User: How does this starting design, a 75-residue minibinder, sit on its target, an IrrE N-terminal-like domain-containing protein from Streptomycetaceae?

Target: MPVAAAVAGLSYDPHAELDRMGIPVLRRWLRDTWGIWSPTHRAVVVADGLTPVEERCVLAHELEHILAGDSGCGGAAGLHAERLAELRAARKLIALSDWARARQWAADEYELAAELNVTTWVLRARHADLQGGAQWLPGTSKIAG

Starting design: QLPPRPPYGPNPDSPYYRWLRQLASNLTPAEFFEFVRLADEDMDAFFNYAKARLPDDASPEEIVEAWREFMRLLR

Modelled complex:
């Protein structure tokens, strides 16, 4: 089996990763976010009512905060940490080979995201990353979230 | 009716994301349990209560104290 860092794309399962790490995923309605990581309680809290694809993407995002050791500080450092989490999650959720394959057949952004089992926001983050400028795009756009 | 929100991350312009993360991380275990179980309407009411009282850059201590005061008022 390859080192864990080699797992990416459609086989990447952030639920399984969190379970392996002993980190519970708890649910409740949240305002202005779909997920948070609590270092103190070693728990991820995810919003109620997400589709399986949405939850997959949210958990991948929170896992990147965990792996980076993020504390939830605000300000410029907090914004940078969010941009990095988004980028790193997109890289794990969308392998380059899967991207290339799916683009051959998908008719639009929604079909492409569905084929790759991600939300359109993750798709856009990965697309920007592949164009060589991701860390200045996904976290700073005024997407409602 | 609860507001819509982004699918996986904070609105970086919203203080509620920072407050929520700070709250979740700085509560005692018993308080964290209550936070996870609080009714959605009461959680929404807390965010509106906090909006009226806290600056966007409120400290973790200020956020937790606001939550404790809010929870006391629910009685």
């Amino acid at each position: 089996m390859p080192v864990a860092a080699a797992v990416a794309g459609l086989s990447y399962d952030p639920h399984a990763e969190l379970d392996r790490m002993g980190i519970p995923v708890l649910r409740r309605w949240l305002r202005d976010t779909w997920g948070i990581w609590s270092p103190t309680h070693r728990a991820v809290v995810v919003a109620d009512g997400l589709t399986p694809v949405e939850e997959r993407c949210v958990l991948a995002h929170e896992l990147e905060h965990i792996l980076a050791g993020d504390s939830g500080c605000g300000g410029a450092a907090g914004l940078h940490a969010e941009r990095l989490a988004e980028l790193r999650a997109a890289r794990k959720l969308i392998a380059l080979s899967d991207w290339a394959r799916a683009r051959q057949w998908a008719a639009d952004e929604y079909e492409l995201a569905a084929e790759l089992n991600v939300t359109t926001w993750v798709l856009r983050a990965r697309h920007a990353d592949l164009q060589g400028g991701a860390q200045w795009l996904p976290g700073t756009s005024k997407i409602a979230g | 009716q609860l507001p819509p929100r982004p699918p996986y991350g904070p609105n970086p312009d919203s203080p509620y994301y920072r407050w929520l993360r700070q709250l979740a991380s700085n509560l005692t275990p018993a308080e964290f349990f209550e936070f996870v179980r609080l009714a959605d309407e009461d959680m929404d009411a807390f965010f509106n209560y906090a909006k009226a009282r806290l600056p966007d850059d409120a400290s973790p201590e200020e956020i937790v104290e606001a939550w404790r005061e809010f929870m006391r008022l629910l009685r």

Reply: All structures here are computer models, and the effects on binding are predicted from them, not measured.

The binder's N-terminal loop runs along target W29, D32 and W34. In its first helix, Y17, L20 and R21 gather around target I36, with Y17 and R21 also reaching target E82. Its second helix sets F32 against target L26, H41, A43 and V45. Its third covers target W29 and makes salt bridges from D40 to target R28 and from D44 to target R31. This design is the first reference, and any variant that improves on the reference replaces it.

User: What does P3I/S14R/R18E do to the binder?

Reply: Predicted binding is greatly reduced. In the reference, P3 rests on target W29, S14 hydrogen-bonds to target D32, and R18 grazes target G74. The variant cannot be placed reliably, so its contacts are unknown and no single edit can be blamed.

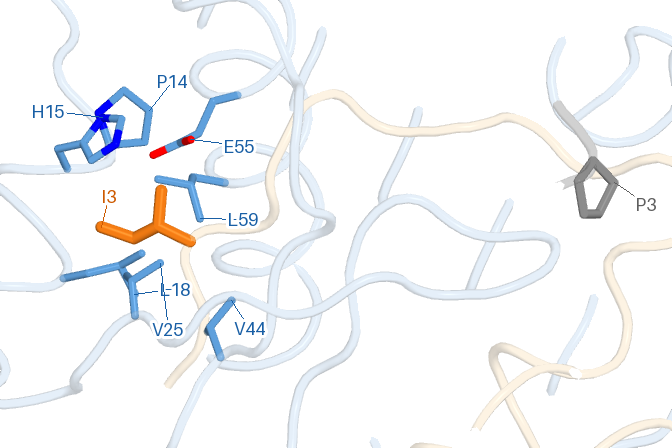
P3I is overlaid on the reference pose, with the old side chain gray, the new one orange, and target residues including P14, H15, L18 and V25 blue. In every panel, a dashed line is a polar contact in that particular model; the discussion ignores those that don't recur across predictions.

User: And D13S/L27N/R37E?

Reply: The predicted effect is strongly negative. Binder D13 and R37 have little contact to lose, and L27 bonds to target H41 through its backbone. With no dependable model of the new complex, these contacts leave the drop unexplained.

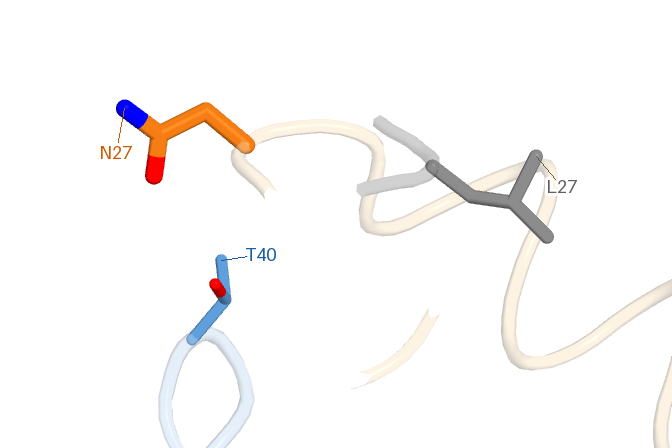
L27N is superimposed on the reference pose beside target T40.

User: What about M43L alone?

Reply: It is predicted to bind far more weakly. M43, in the third helix, lies against target R28 and W29. Leucine is also hydrophobic, though shorter and branched, but the variant's placement is too uncertain to show whether local fit is the problem.

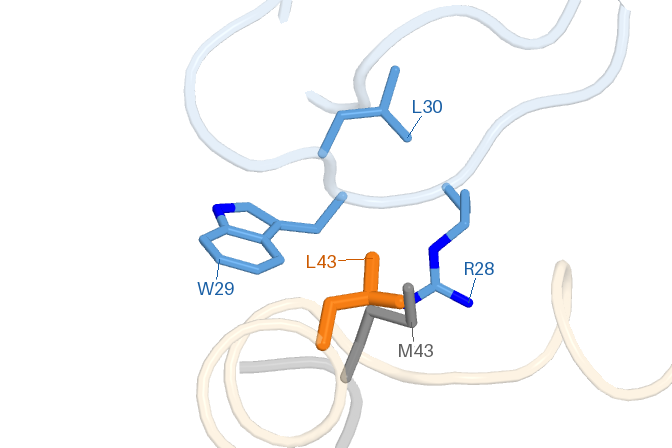
M43L is laid onto the reference pose near target R28, W29 and L30.

User: How does P7L/S14Y/A24Y fare?

Reply: It is computed to be highly unfavorable, with no trustworthy binding arrangement. Originally, P7 brushes target W34, S14 bonds to target D32, and A24 makes a backbone hydrogen bond with target S38. Two tyrosines in place of small residues could cause crowding, though neither is tested alone.

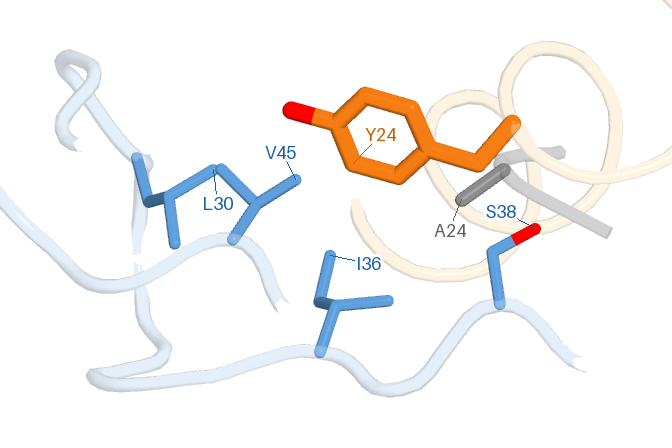
A24Y is shown with target L30, I36, S38 and V45.

User: What happens with S25D?

Reply: Predicted binding is greatly improved. At the end of the first helix, serine offers just a backbone hydrogen bond to target T40. Aspartate keeps it, adds hydrogen bonds to target S38 and T40, and nestles against both and the intervening P39. Its carboxylate probably suits this cluster of hydroxyl and backbone donors well enough to outweigh the backbone bonds lost at binder A24 and V36. The S25D design becomes the reference.

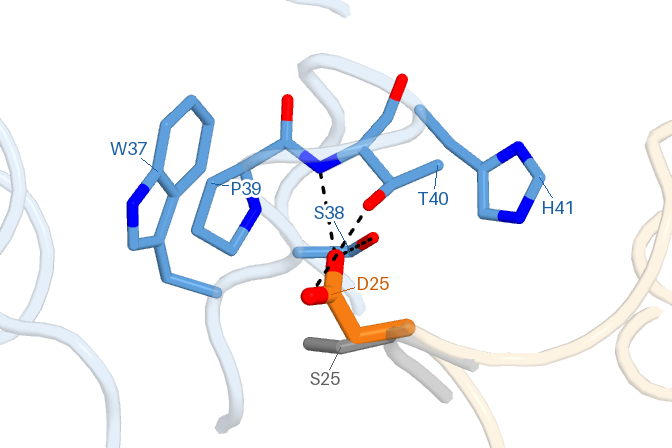
S25D appears with target W37, S38, P39, T40 and H41.

User: What does F35L do on that background?

Reply: It is predicted to impair binding severely. This second-helix position keeps its backbone bond to target R28 but stops packing against it, and binder L20 loses contact with target T33. The broad aromatic ring may fill this space better than leucine. F35 stays.

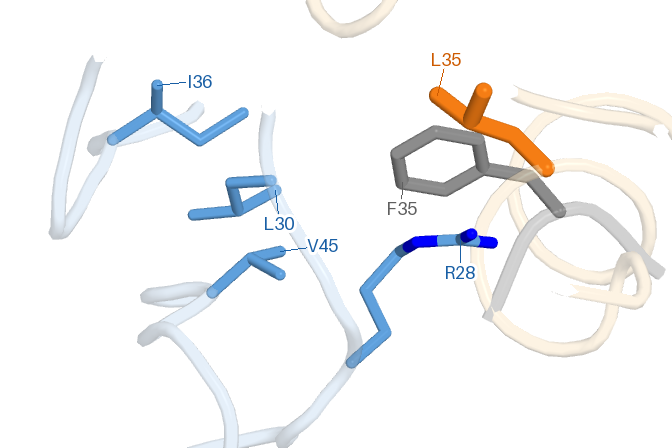
F35L is drawn among target R28, L30, I36 and V45.

User: How about P4M/A39M/D44Q?

Reply: Predicted binding is sharply reduced, and the binder's position becomes uncertain. P4 and A39 have little contact in the reference, whereas D44 leans on target W29 and pairs with target R31. Removing that negative charge is a plausible cost, but this round cannot separate the edits.

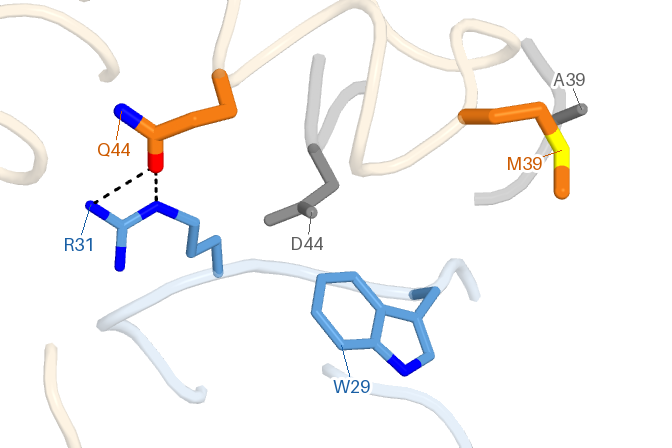
D44Q and A39M are shown with target W29 and R31.

User: And P6D/F32L/F35M?

Reply: The combination is computed to be very unfavorable. P6 only skims target W34, but F32 covers the patch around target L26 and V45, and F35 lies against target R28. No reliable pose emerges. Losing both rings may remove important packing, consistent with F35L.

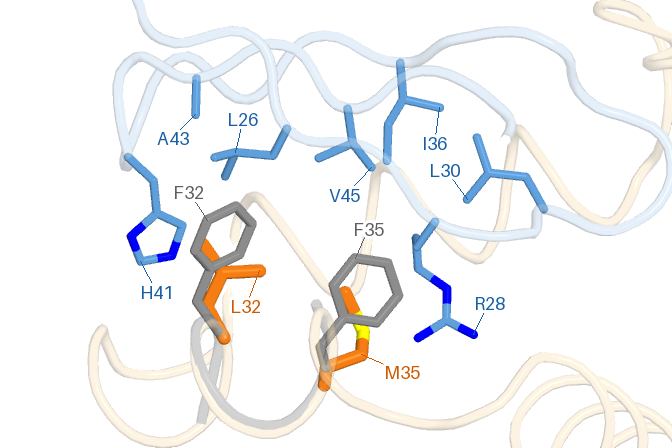
F32L and F35M are overlaid on the reference pose with target residues including L26, R28, H41 and V45.

User: What is predicted for P7A/D25S/F47W?

Reply: The variant is predicted to bind much more weakly, and its pose is unresolved. P7 has only glancing contacts, while F47 rests on target R31. Reverting D25 presumably gives up the extra hydrogen bonds to target S38 and T40, although the bulkier tryptophan could also contribute.

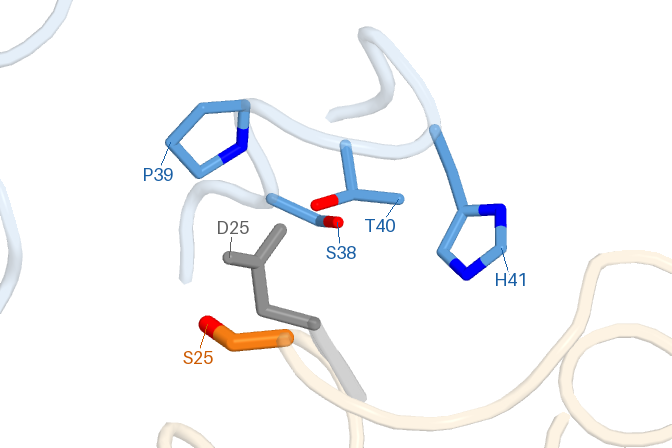
D25S is placed on the reference pose beside target S38, P39, T40 and H41.

User: What about Y8E/Y17E/L38I?

Reply: This design is predicted to bind more tightly. In the N-terminal loop, Y8 has no lasting contact in the reference, whereas E8 forms a salt bridge with target R124. E17 still touches target T33, but gives up tyrosine's contacts with target I36 and E82 and puts a negative charge near the latter. I38 retains the backbone bond to target R28.

Elsewhere, binder R5 gains packing against target W34 and binder R21 bonds to the backbone of target G35, while binder F35 loses its packing against target R28. The gains apparently outweigh the costs, though no edit earns the credit alone. All three join S25D in the reference.

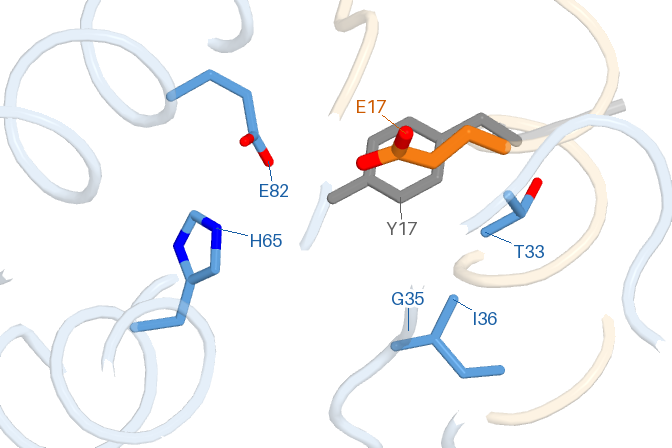
Y17E is shown with target T33, G35, I36, H65 and E82.

User: What does R21K do?

Reply: Predicted binding is essentially unchanged. Lysine preserves the packing against target I36 and the salt bridge to target E82, but loses arginine's links to target G35 and E62. A long, positive side chain may be enough here. The reference keeps R21.

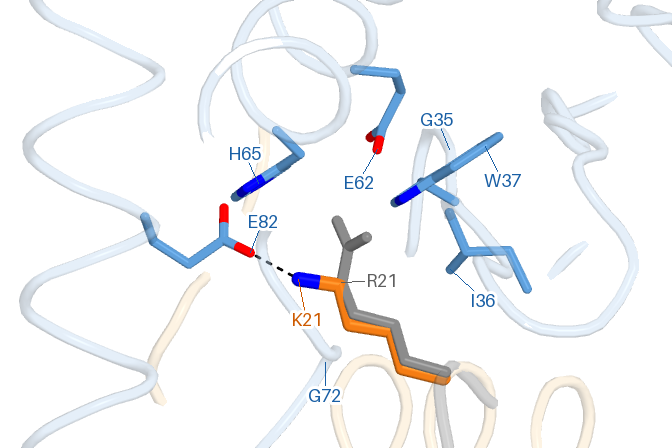
R21K appears with target residues including G35, I36, E62 and E82.

User: And A39E?

Reply: The predicted effect is neutral, so A39 stays. Either side chain in this loop only grazes target R28, which may explain the tolerance. Binder P6 and P12 lose some contacts and D44 gains one, with no evident net effect.

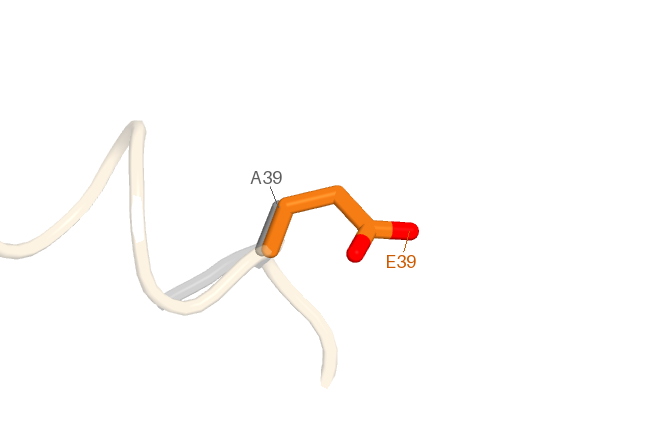
A39E is shown with no target residue close enough to draw.

User: How does E8S/Y16F/E17Y compare?

Reply: Predicted binding is reduced. S8 loses the salt bridge to target R124, while F16 lies against target R31 and D32 just as tyrosine does. Y17 recovers its contacts with target I36 and E82, but binder R5 loses target W34, and binder R21 loses target G35 and E62. Restoring one residue's contacts seems not to offset the other losses, and the edits are dropped.

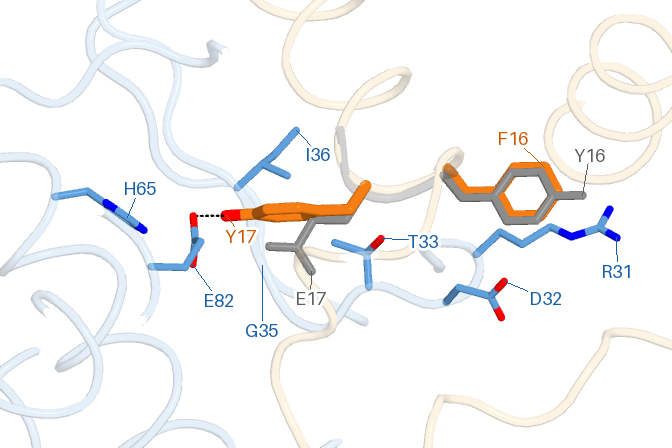
E17Y and Y16F are drawn with target residues including R31, D32, T33, I36 and E82.

User: What about E17Q?

Reply: It is predicted to bind about as well as the reference. Glutamine replaces the like-charge pairing with a hydrogen bond to target E82 and adds a backbone bond to target T33. That looks helpful, so the contacts do not explain the flat result. Perhaps binder R21 already offsets the repulsion. E17 remains.

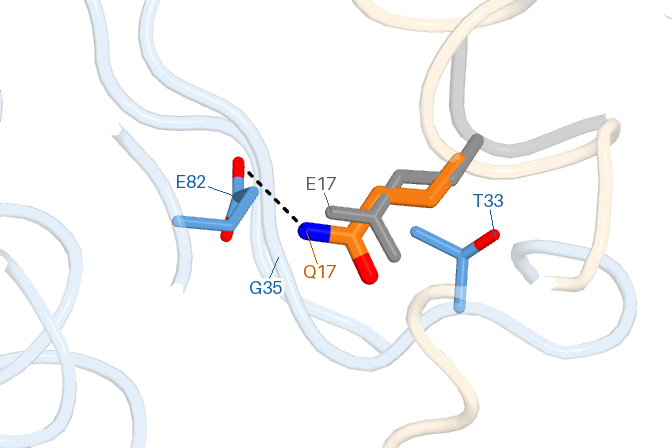
E17Q is shown beside target T33, G35 and E82.

User: What happens with D40E?

Reply: The predicted effect is strongly negative. D40, at the start of the third helix, forms a salt bridge with target R28 despite the nearby target D48. Glutamate still touches target W29 but loses that bridge, and binder L2, P6 and P10 also shed contacts. The charge is the same, so the extra methylene probably misplaces the carboxylate.

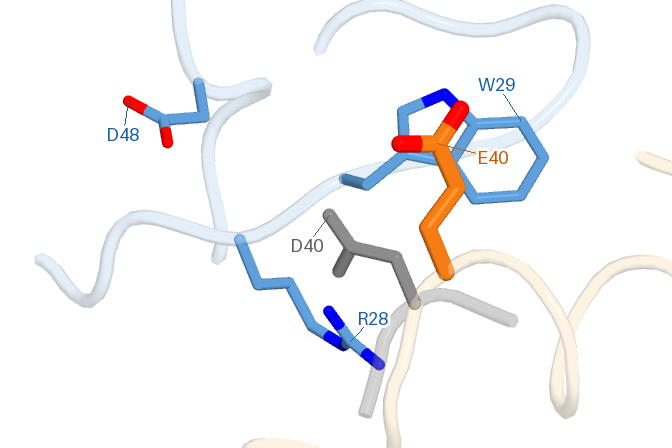
D40E appears with target R28, W29 and D48.

User: What does M43L do on the present reference?

Reply: This time predicted binding is about unchanged, and M43 is retained. Leucine lies against target R28 and W29 just as methionine does. Given its large penalty in the starting design, the edits adopted since may make the interface more tolerant, or the earlier result may reflect uncertain modelling.

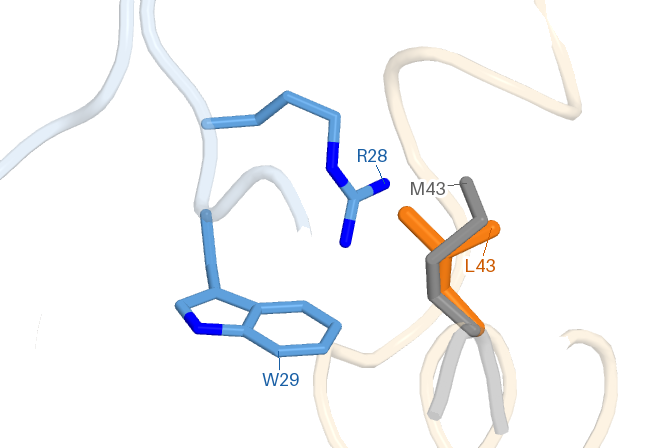
M43L is drawn beside target R28 and W29.

User: And R5L/T28Q/V36W?

Reply: These edits are predicted to impair binding substantially. L5 keeps contact with target W34 but loses arginine's packing against target A47 and L50 and its salt bridge to target E54. Binder position 28 stays peripheral. W36 extends valine's packing from target L26 to target R28, L30 and V45, yet the pose shifts and the N-terminal loop's contacts rearrange. Either the lost charge or the added bulk could be responsible.

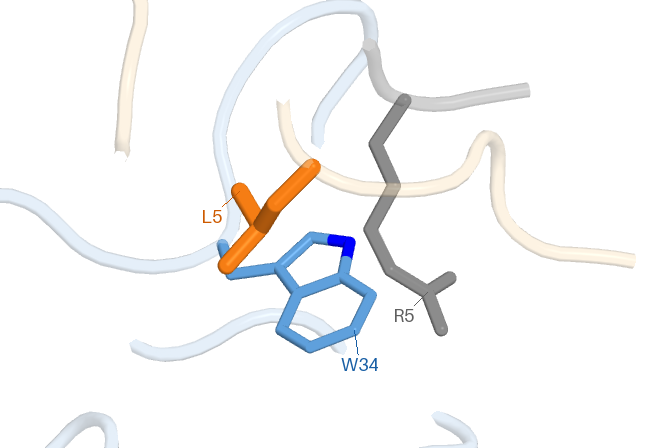
R5L is shown near target W34, with the old binder laid onto the new pose.

User: How does I38Y fare?

Reply: It is computed to be highly unfavorable. I38, in the loop between the second and third helices, makes a backbone bond to target R28, as leucine does there. The variant has no credible pose, so it is only an inference that this loop accommodates aliphatic side chains better than a large ring.

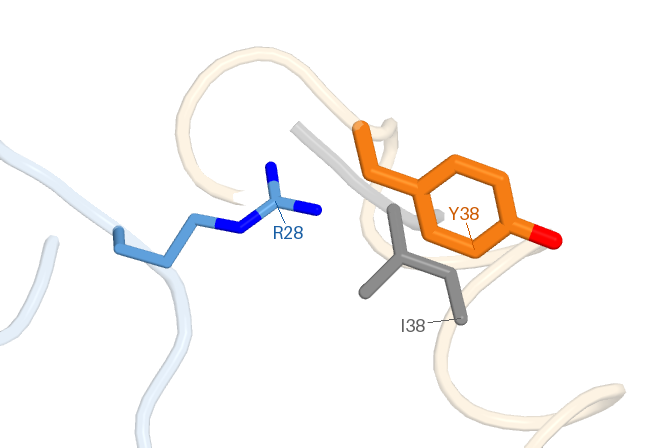
I38Y appears beside target R28.

User: Which design comes out best overall?

Reply: The one carrying Y8E/Y17E/S25D/L38I, which has a confidently modelled interface and is predicted to bind far more tightly than the start.

Final design: QLPPRPPEGPNPDSPYERWLRQLADNLTPAEFFEFVRIADEDMDAFFNYAKARLPDDASPEEIVEAWREFMRLLR

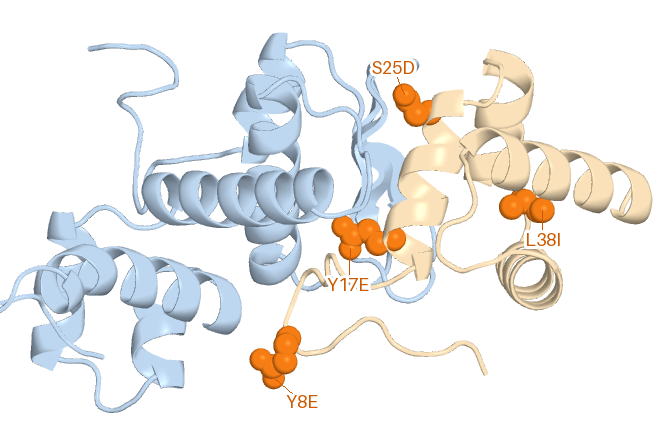
The whole final complex shows the target in pale blue and the binder in pale orange, with side chains that differ from the start as orange spheres.

User: What does this target want from a binder?

Reply: The predictions favor precisely placed acidic groups: binder D25 against target S38 and T40, and binder D40, rather than the longer glutamate, against target R28. Single edits support both. Salt bridges from binder R5, E8 and D44 to target E54, R124 and R31, respectively, also look useful, but that evidence comes from combined edits.

They also favor an aromatic F35 near target R28 and I36, and probably F32 on the patch around target L26 and V45, with backbone bonds from binder positions 35, 36 and 38 holding target R28. In the final binder, position 17 accepts glutamate or glutamine, 21 arginine or lysine, 39 alanine or glutamate, and 43 methionine or leucine.

The predictions argue against trimming those aromatic rings, breaking the charge pairs at binder positions 5, 8, 40 and 44, or putting a large ring at 38 and possibly at 24 or 36.